# Changing a nanobody against a Paenibacillus cofactor biosynthesis protein

The target is a dinitrogenase iron-molybdenum cofactor biosynthesis domain-containing protein from Paenibacillus, or possibly one domain of it. Its site consists mainly of beta strands and a neighbouring acidic loop.

Target sequence: MAYKLAVGSSDGEVVDQHFGRSERFYIYEVEDTGTWSLLEVRDNVTNREEGEHHGGELARTIDLLQDCSRVLVMQIGQGAQQSLKSLGITVYSSRGTVEDALGKLIAFESKRRNRSFLDRSQAE

Starting nanobody (VHH) sequence: DVQLVESGGGLVQPGGSLRLSCAASESIISGNPMAWYRQGPGEQRELVAVILIRGRIDYADSVKGRFTISRDNAKNMVYLLMSNLRPEDTAVYYCNRSSNPPWGQGTQVTVSS

Here is the predicted structure of the unmutated complex.
Amino acid sequence: MAYKLAVGSSDGEVVDQHFGRSERFYIYEVEDTGTWSLLEVRDNVTNREEGEHHGGELARTIDLLQDCSRVLVMQIGQGAQQSLKSLGITVYSSRGTVEDALGKLIAFESKRRNRSFLDRSQAE
Amino acid sequence: DVQLVESGGGLVQPGGSLRLSCAASESIISGNPMAWYRQGPGEQRELVAVILIRGRIDYADSVKGRFTISRDNAKNMVYLLMSNLRPEDTAVYYCNRSSNPPWGQGTQVTVSS
């Protein structure tokens, strides 16, 4: 099944954003085959200044990404990470290029699927 | 307020070419990803081509090898050169720095068979 992954990036090429201060997210669709394509570029218009309304900004950012099952950012605070996990959204942290980080994420996720398939095959 | 104005659409025969232009009212092209989208009759708007801030380009599979996105930061313009046009390329074409509203009026491209 295809899934949506949100990447916090200032330029779309480097994973360089803190989750709570990200001005822009790049939304990728990742196929079961491990290929990916950019679907959307979502602006997070609430982040011009550091949060006087910290809880409100976090909630709006999470709402912006509720259709995504994964989030990839450079850094994320414990509160935000816990909020995303409670919604079933898996969080990945990385530094480096978006291409490299996506490749590693997809390879990691693919290995998890292969282990589950092998386990089921052996049990049967 | 930044406005994006699309132009260059028209009626062409299959196999023809068009060059679309996107003019920004402010100097925003160099600081943002810029993309072309299209919406055919009864369809959802889809991303066609994107040029990222540092110049990396991606295309939808349906237009690879036929369409070319480019930009001119000094003129505050984004372009889409469309070649070897097909009837299925018929749509209203939009440019935008994101997938968020607001959207311009777009420019109609009609490829008649």
């Amino acid at each position: 099944m295809a899934y949506k992954l949100a990447v916090g990036s200032s330029d779309g090429e480097v994973v360089d954003q803190h989750f709570g201060r990200s001005e822009r997210f790049y939304i990728y669709e990742v196929e079961d085959t491990g290929t990916w394509s950019l679907l959307e570029v979502r602006d997070n218009v609430t982040n011009r200044e550091e949060g006087e309304h910290h809880g409100g900004e976090l909630a709006r950012t999470i709402d912006l990404l509720q259709d995504c099952s994964r989030v990839l950012v450079m850094q994320i605070g414990q509160g935000a990470q816990q909020s995303l996990k409670s919604l079933g959204i898996t969080v990945y942290s990385s530094r480096g290029t978006v291409e490299d980080a996506l490749g590693k994420l997809i390879a990691f996720e693919s290995k998890r699927r292969n282990r589950s398939f092998l386990d089921r095959s052996q049990a049967e | 307020d930044v406005q994006l104005v699309e132009s260059g659409g028209g009626l062409v025969q299959p196999g023809g070419s068009l060059r679309l232009s996107c003019a920004a009212s402010e100097s925003i092209i160099s600081g943002n990803p810029m993309a072309w989208y299209r919406q055919g009759p009864g369809e959802q708007r889809e991303l066609v081509a994107v040029i990222l801030i540092r110049g990396r380009i991606d295309y939808a599979d349906s237009v690879k090898g036929r369409f070319t996105i480019s930009r001119d930061n000094a003129k505050n313009m984004v372009y889409l050169l469309m070649s070897n046009l097909r009837p299925e390329d018929t749509a209203v074409y939009y440019c935008n720095r994101s997938s968020n509203p607001p959207w311009g009026q777009g420019t109609q491209v009609t490829v008649s068979s």

Residues are numbered sequentially along each chain, without an antibody numbering scheme. All complexes are modelled, so every contact and binding outcome is a prediction rather than a measurement. Each design is made from the best one so far, called the working design, and compared with it.

## P33D and S99M

Problem: Binder P33, in CDR1, rests on target R24 and Y26. S99, in CDR3, touches target E40 and hydrogen-bonds to the V41 backbone. P33D with S99M: keep or toss?

Solution: Toss; predicted binding worsens greatly. No reliable pose emerges, so neither change can be singled out.

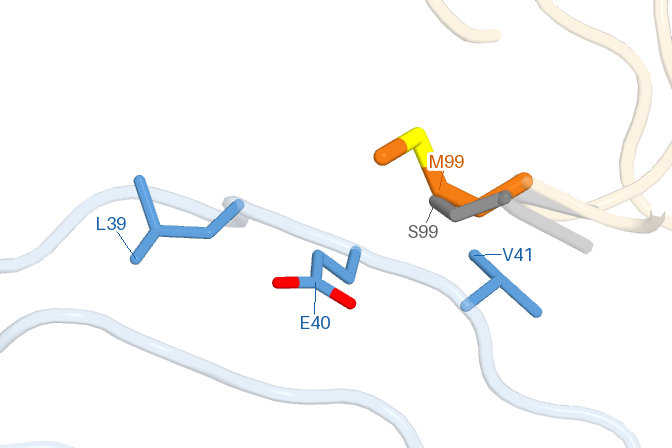
S99M laid onto the earlier pose, with the old side chain gray, the new one orange and target L39, E40 and V41 blue. Here and below, any dashes link polar atoms that lie close in one sampled model; the text follows the consensus of the predictions, so the two can differ.

## R56K and D58M

Problem: In the binder's CDR2, R56 forms a salt bridge with target E99, while D58 has no lasting contact. Does the R56K, D58M variant lose affinity?

Solution: No, it gains predicted affinity and becomes the working design. K56 retains the bridge and meets target E13, which binder R54 releases. M58 lies against target L38, and binder S99 gains a hydrogen bond to target E40. Methionine plausibly suits a leucine neighbour better than aspartate does, though either change could be responsible.

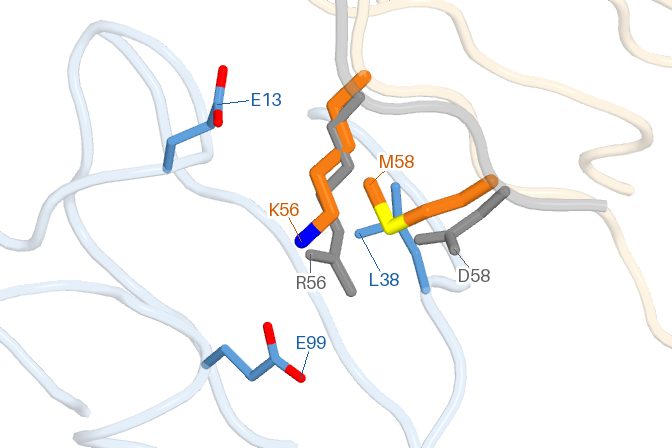
R56K and D58M with target E13, L38 and E99.

## P33W and N100Q

Problem: Binder P33 touches target R24, and N100, in CDR3, hydrogen-bonds to the backbone of target D43. Following P33W and N100Q, how does binding compare?

Solution: It is predicted to be far worse, with no dependable pose. Tryptophan may be too bulky, or the longer glutamine may misplace the hydrogen bond.

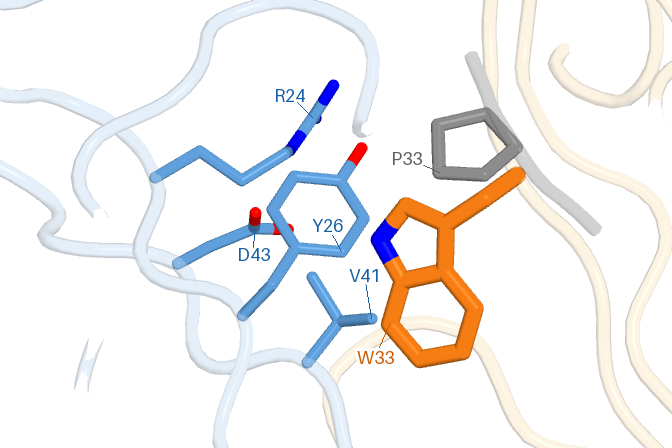
P33W with target R24, Y26, V41 and D43.

## P33H and R54M

Problem: Binder P33 sits against target R24, and R54, in CDR2, makes a salt bridge with target D11. P33H with R54M: keep or toss?

Solution: Toss; modelled binding falls sharply, and the binder's placement is uncertain. Losing proline's rigid ring or a positive charge beside the acidic loop could each matter.

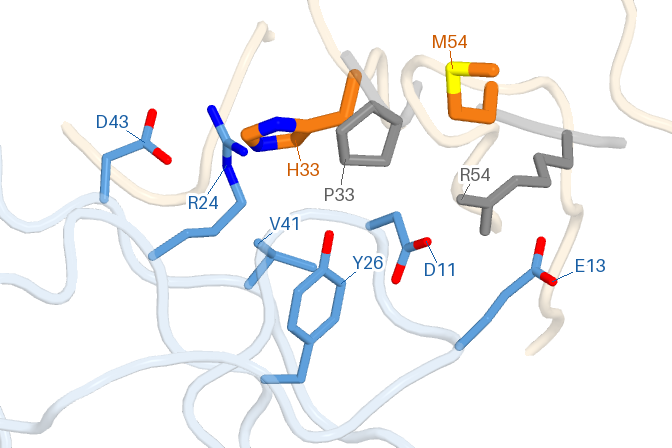
P33H and R54M with target D11, E13, R24, Y26, V41 and D43.

## I53P and S99T

Problem: Binder I53, in CDR2, touches target D11, while S99 hydrogen-bonds to target E40 and V41. Does the I53P, S99T variant lose affinity?

Solution: No, computed affinity rises, and both changes carry forward. P53 still meets D11. T99 preserves the hydrogen bonds and also presses against E40, while binder S98 now touches target R42. Proline and the branched threonine both restrict backbone motion, which may steady their loops.

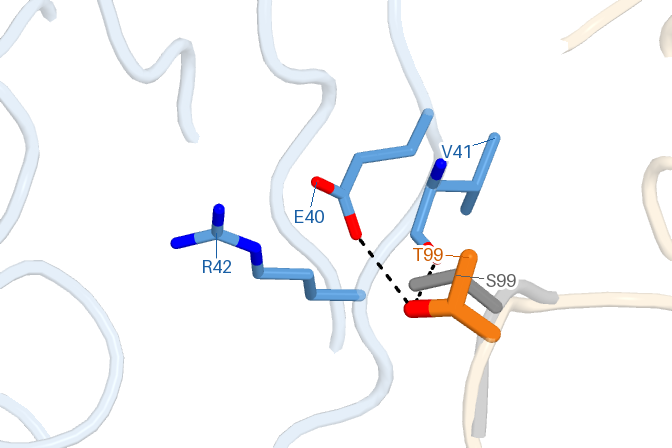
S99T with target E40, V41 and R42.

## G31D and P33L

Problem: In the binder's CDR1, G31 grazes target R24, and P33 rests on R24 and Y26. Following G31D and P33L, how does the binder compare with the working design?

Solution: It is expected to bind far worse, and no trustworthy pose appears. Leucine is nonpolar like proline, so that property alone may be insufficient, although the aspartate could also be at fault.

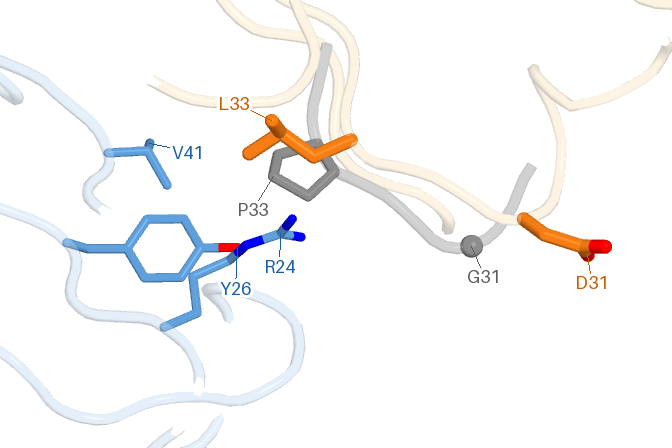
G31D and P33L with target R24, Y26 and V41.

## P33V and P53R

Problem: Binder P33 contacts target R24 and Y26, and binder P53 contacts target D11. P33V with P53R: keep or toss?

Solution: Toss; predicted binding is much weaker, with no settled pose. Arginine might seem a natural partner for D11, but removing both prolines may loosen two contact loops.

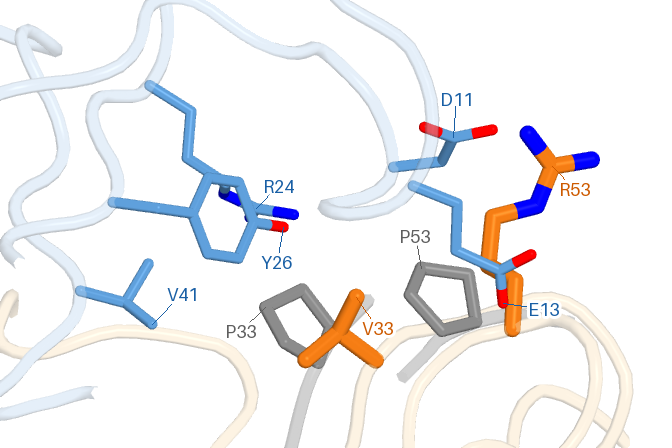
P33V and P53R with target D11, E13, R24, Y26 and V41.

## I57L and P101A

Problem: Neither binder I57, in CDR2, nor P101, in CDR3, touches the target consistently. Does the I57L, P101A variant lose affinity?

Solution: No, it gains predicted affinity and becomes the working design. Neither new residue makes a lasting contact, but binder R97 no longer sits close to the like-charged target R24. The benefit may be indirect, through a loop adjustment that eases repulsion.

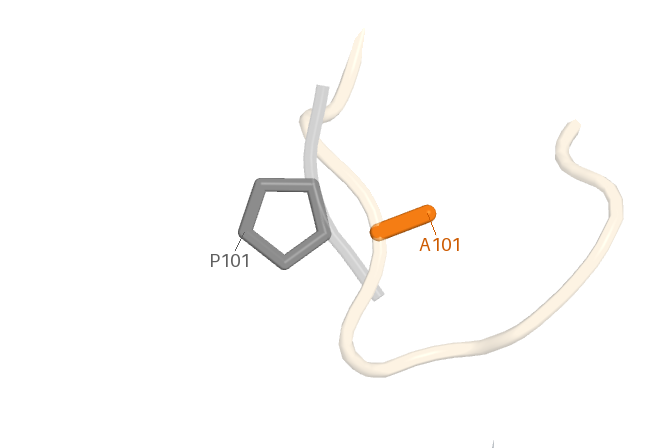
P101A, with no target residue near enough to draw.

## N32T and S98N

Problem: Binder N32, in CDR1, hydrogen-bonds to target R24. S98, in CDR3, lies along target V41, R42 and D43 and hydrogen-bonds to D43. Following N32T and S98N, how does binding compare?

Solution: It is far worse in the model. T32 only brushes R24, N98 keeps the D43 bond but leaves V41, and binder R97 loses a salt bridge to D43. Weakening both loops' contacts probably contributes.

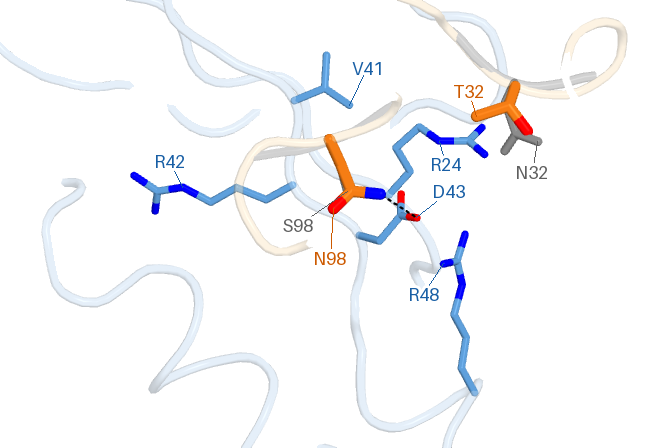
N32T and S98N with target R24, V41, R42, D43 and R48.

## G31L and S98N

Problem: Binder G31 skims target R24, while S98 fits against target V41 through D43. G31L with S98N: keep or toss?

Solution: Toss; predicted binding worsens. L31 still hardly reaches R24. N98 again gives up V41, and binder N100 stops resting against D43, suggesting that asparagine fits this strand poorly.

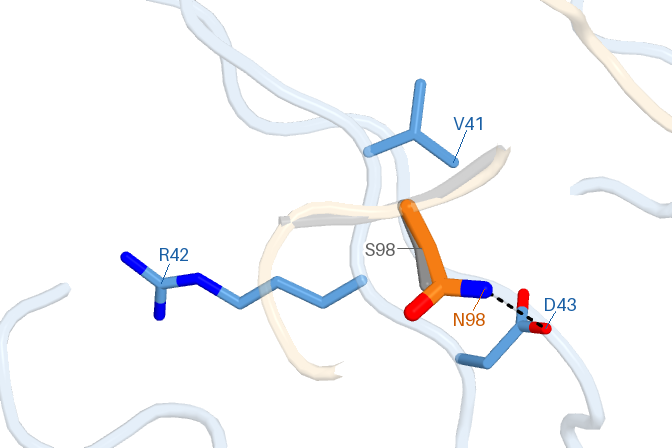
S98N with target V41, R42 and D43.

## K56D and S98A

Problem: Binder K56 leans on target E13, and S98 hydrogen-bonds to target D43. Does the K56D, S98A variant lose affinity?

Solution: Yes, the predicted loss is large, and no reliable pose remains. Aspartate may be repelled by the acidic loop. Alanine also removes a hydroxyl, and this design cannot separate the two effects.

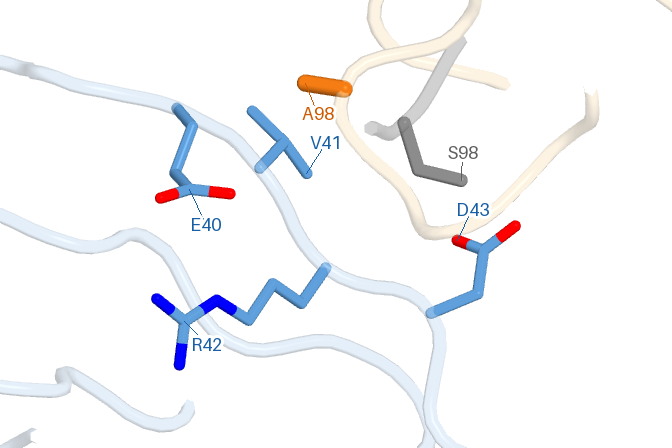
S98A laid onto the earlier pose, with target E40, V41, R42 and D43.

## L52I and S98N

Problem: Binder L52, in CDR2, nestles against target G12 and Y26, while S98 lines target V41 through D43. Following L52I and S98N, how does the binder compare?

Solution: It is predicted to bind far worse. I52 meets target E13 instead, binder P53 loses target D11, and N98 loses V41. Isoleucine branches closer to the backbone than leucine, which may displace CDR2.

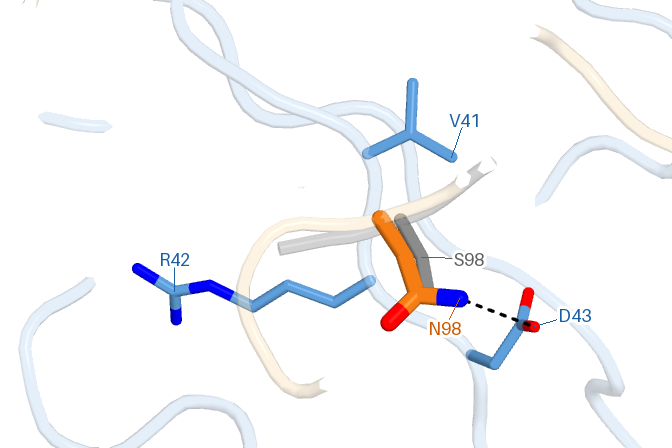
S98N with target V41, R42 and D43.

## P33I and S98T

Problem: Binder P33 touches target R24, Y26 and V41, and S98 touches target V41 through D43. P33I with S98T: keep or toss?

Solution: Toss; computed binding drops steeply. T98 retains serine's contacts, but I33 loses R24, binder V50 loses target L38, and binder L52 loses Y26. This suggests that proline helps seat neighbouring CDR2, though its effect is not isolated.

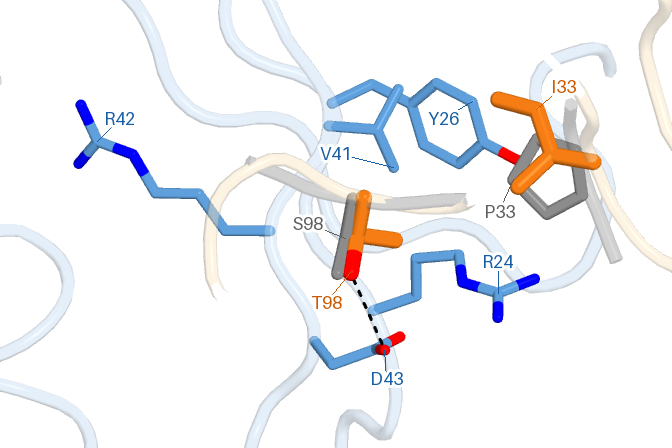
P33I and S98T with target R24, Y26, V41, R42 and D43.

## R54E and R97V

Problem: Binder R54 rests on target D11, and R97, in CDR3, forms a salt bridge with target D43. Does the R54E, R97V variant lose affinity?

Solution: Yes, predicted affinity falls greatly. E54 lies against target E13, which binder K56 no longer touches. V97 only grazes the target, and binder T99 loses a hydrogen bond to target V41. Acid beside acid and valine's short reach are both plausible causes.

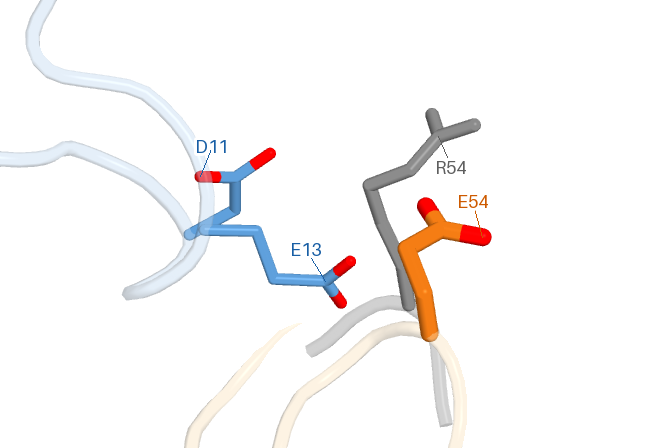
R54E with target D11 and E13.

## R97Y and S98A

Problem: Binder R97 and S98 both engage target D43, by a salt bridge and a hydrogen bond respectively. Following R97Y and S98A, how does the binder compare?

Solution: It is predicted to bind comparably, and the working design stays. Both polar links disappear, but Y97 lies against D43, and A98 against target R42 and D43. Those links seem dispensable here, perhaps because tyrosine's broad ring compensates.

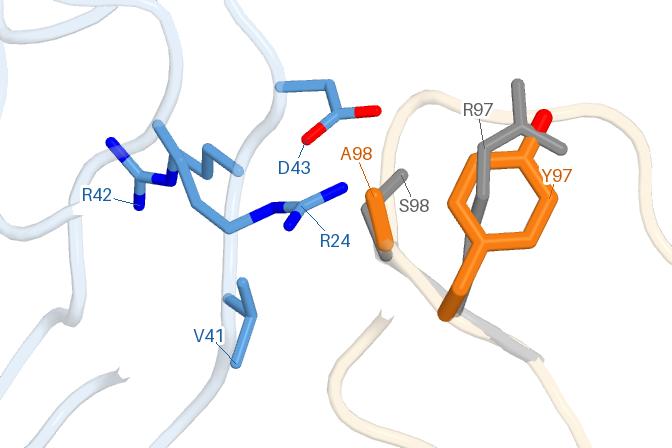
R97Y and S98A with target R24, V41, R42 and D43.

## L52F and S98N

Problem: Binder L52 contacts target G12 and Y26, while S98 touches target V41 through D43 and hydrogen-bonds to D43. L52F with S98N: keep or toss?

Solution: Toss; modelled binding is far weaker. F52 keeps leucine's contacts and adds target L38, but N98 loses V41 and the hydrogen bond. The cost may come from asparagine, crowding by the ring, or both.

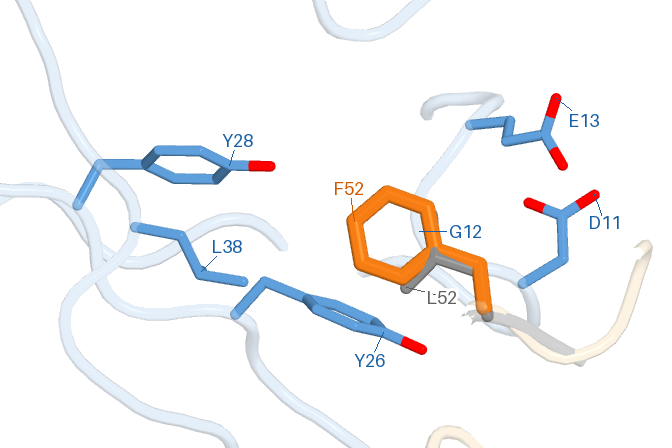
L52F with target D11, G12, E13, Y26, Y28 and L38.

## G31K and L52I

Problem: Binder G31 lightly brushes target R24, and L52 sits on target G12 and Y26. Does the G31K, L52I variant lose affinity?

Solution: Yes, a large loss is predicted. I52 again shifts to target E13, while binder R54 and S98 lose target D11 and V41 respectively. K31 scarcely reaches the like-charged R24. The repeated shift suggests that shape matters at position 52, although lysine may add repulsion.

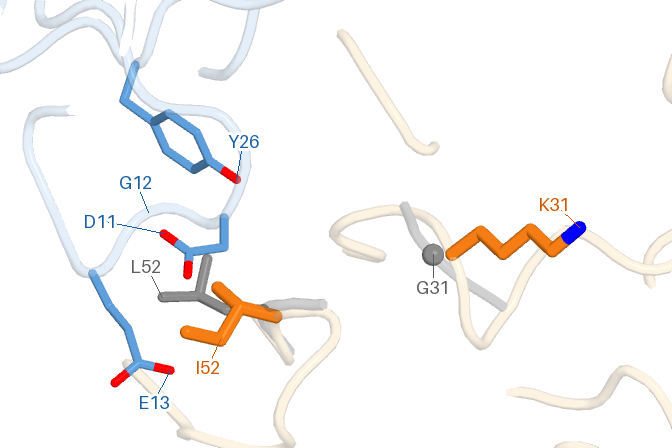
G31K and L52I with target D11, G12, E13 and Y26.

## The final design

The best design carries I53P, R56K, I57L, D58M, S99T and P101A. It is predicted to bind far better than the starting nanobody, and its interface is modelled with confidence.

Final sequence: DVQLVESGGGLVQPGGSLRLSCAASESIISGNPMAWYRQGPGEQRELVAVILPRGKLMYADSVKGRFTISRDNAKNMVYLLMSNLRPEDTAVYYCNRSTNAPWGQGTQVTVSS

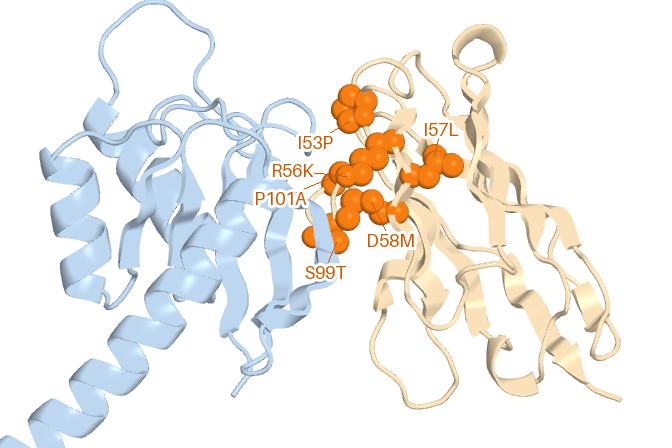
The final complex, with the target pale blue, the binder pale orange and side chains that differ from the start as orange spheres.

## What this target wants from a binder

The changes come in pairs, so preferences at single positions are inferences.

Along target E40 to D43, the predictions favor a close-fitting CDR3. Binder T99 pairs backbone to backbone with V41, and N100 hydrogen-bonds to the D43 backbone. Position 98 suits a small side chain and position 97 one large enough to reach D43: serine with arginine, or alanine with tyrosine.

Around target R24 and Y26, they favor binder G31, a hydrogen-bonding N32 and especially P33, with leucine at 52 spanning target Y26 and G12. Target L38 suits nonpolar cover from binder V50, M58 and framework L47. Beside the acidic target D11 and E13, the favored binder residues are P53 and the positive R54 and K56. Binder L57 and A101 may help indirectly.

The predictions argue against replacing binder P33, placing asparagine at 98 or isoleucine at 52, and introducing acids at 54 or 56.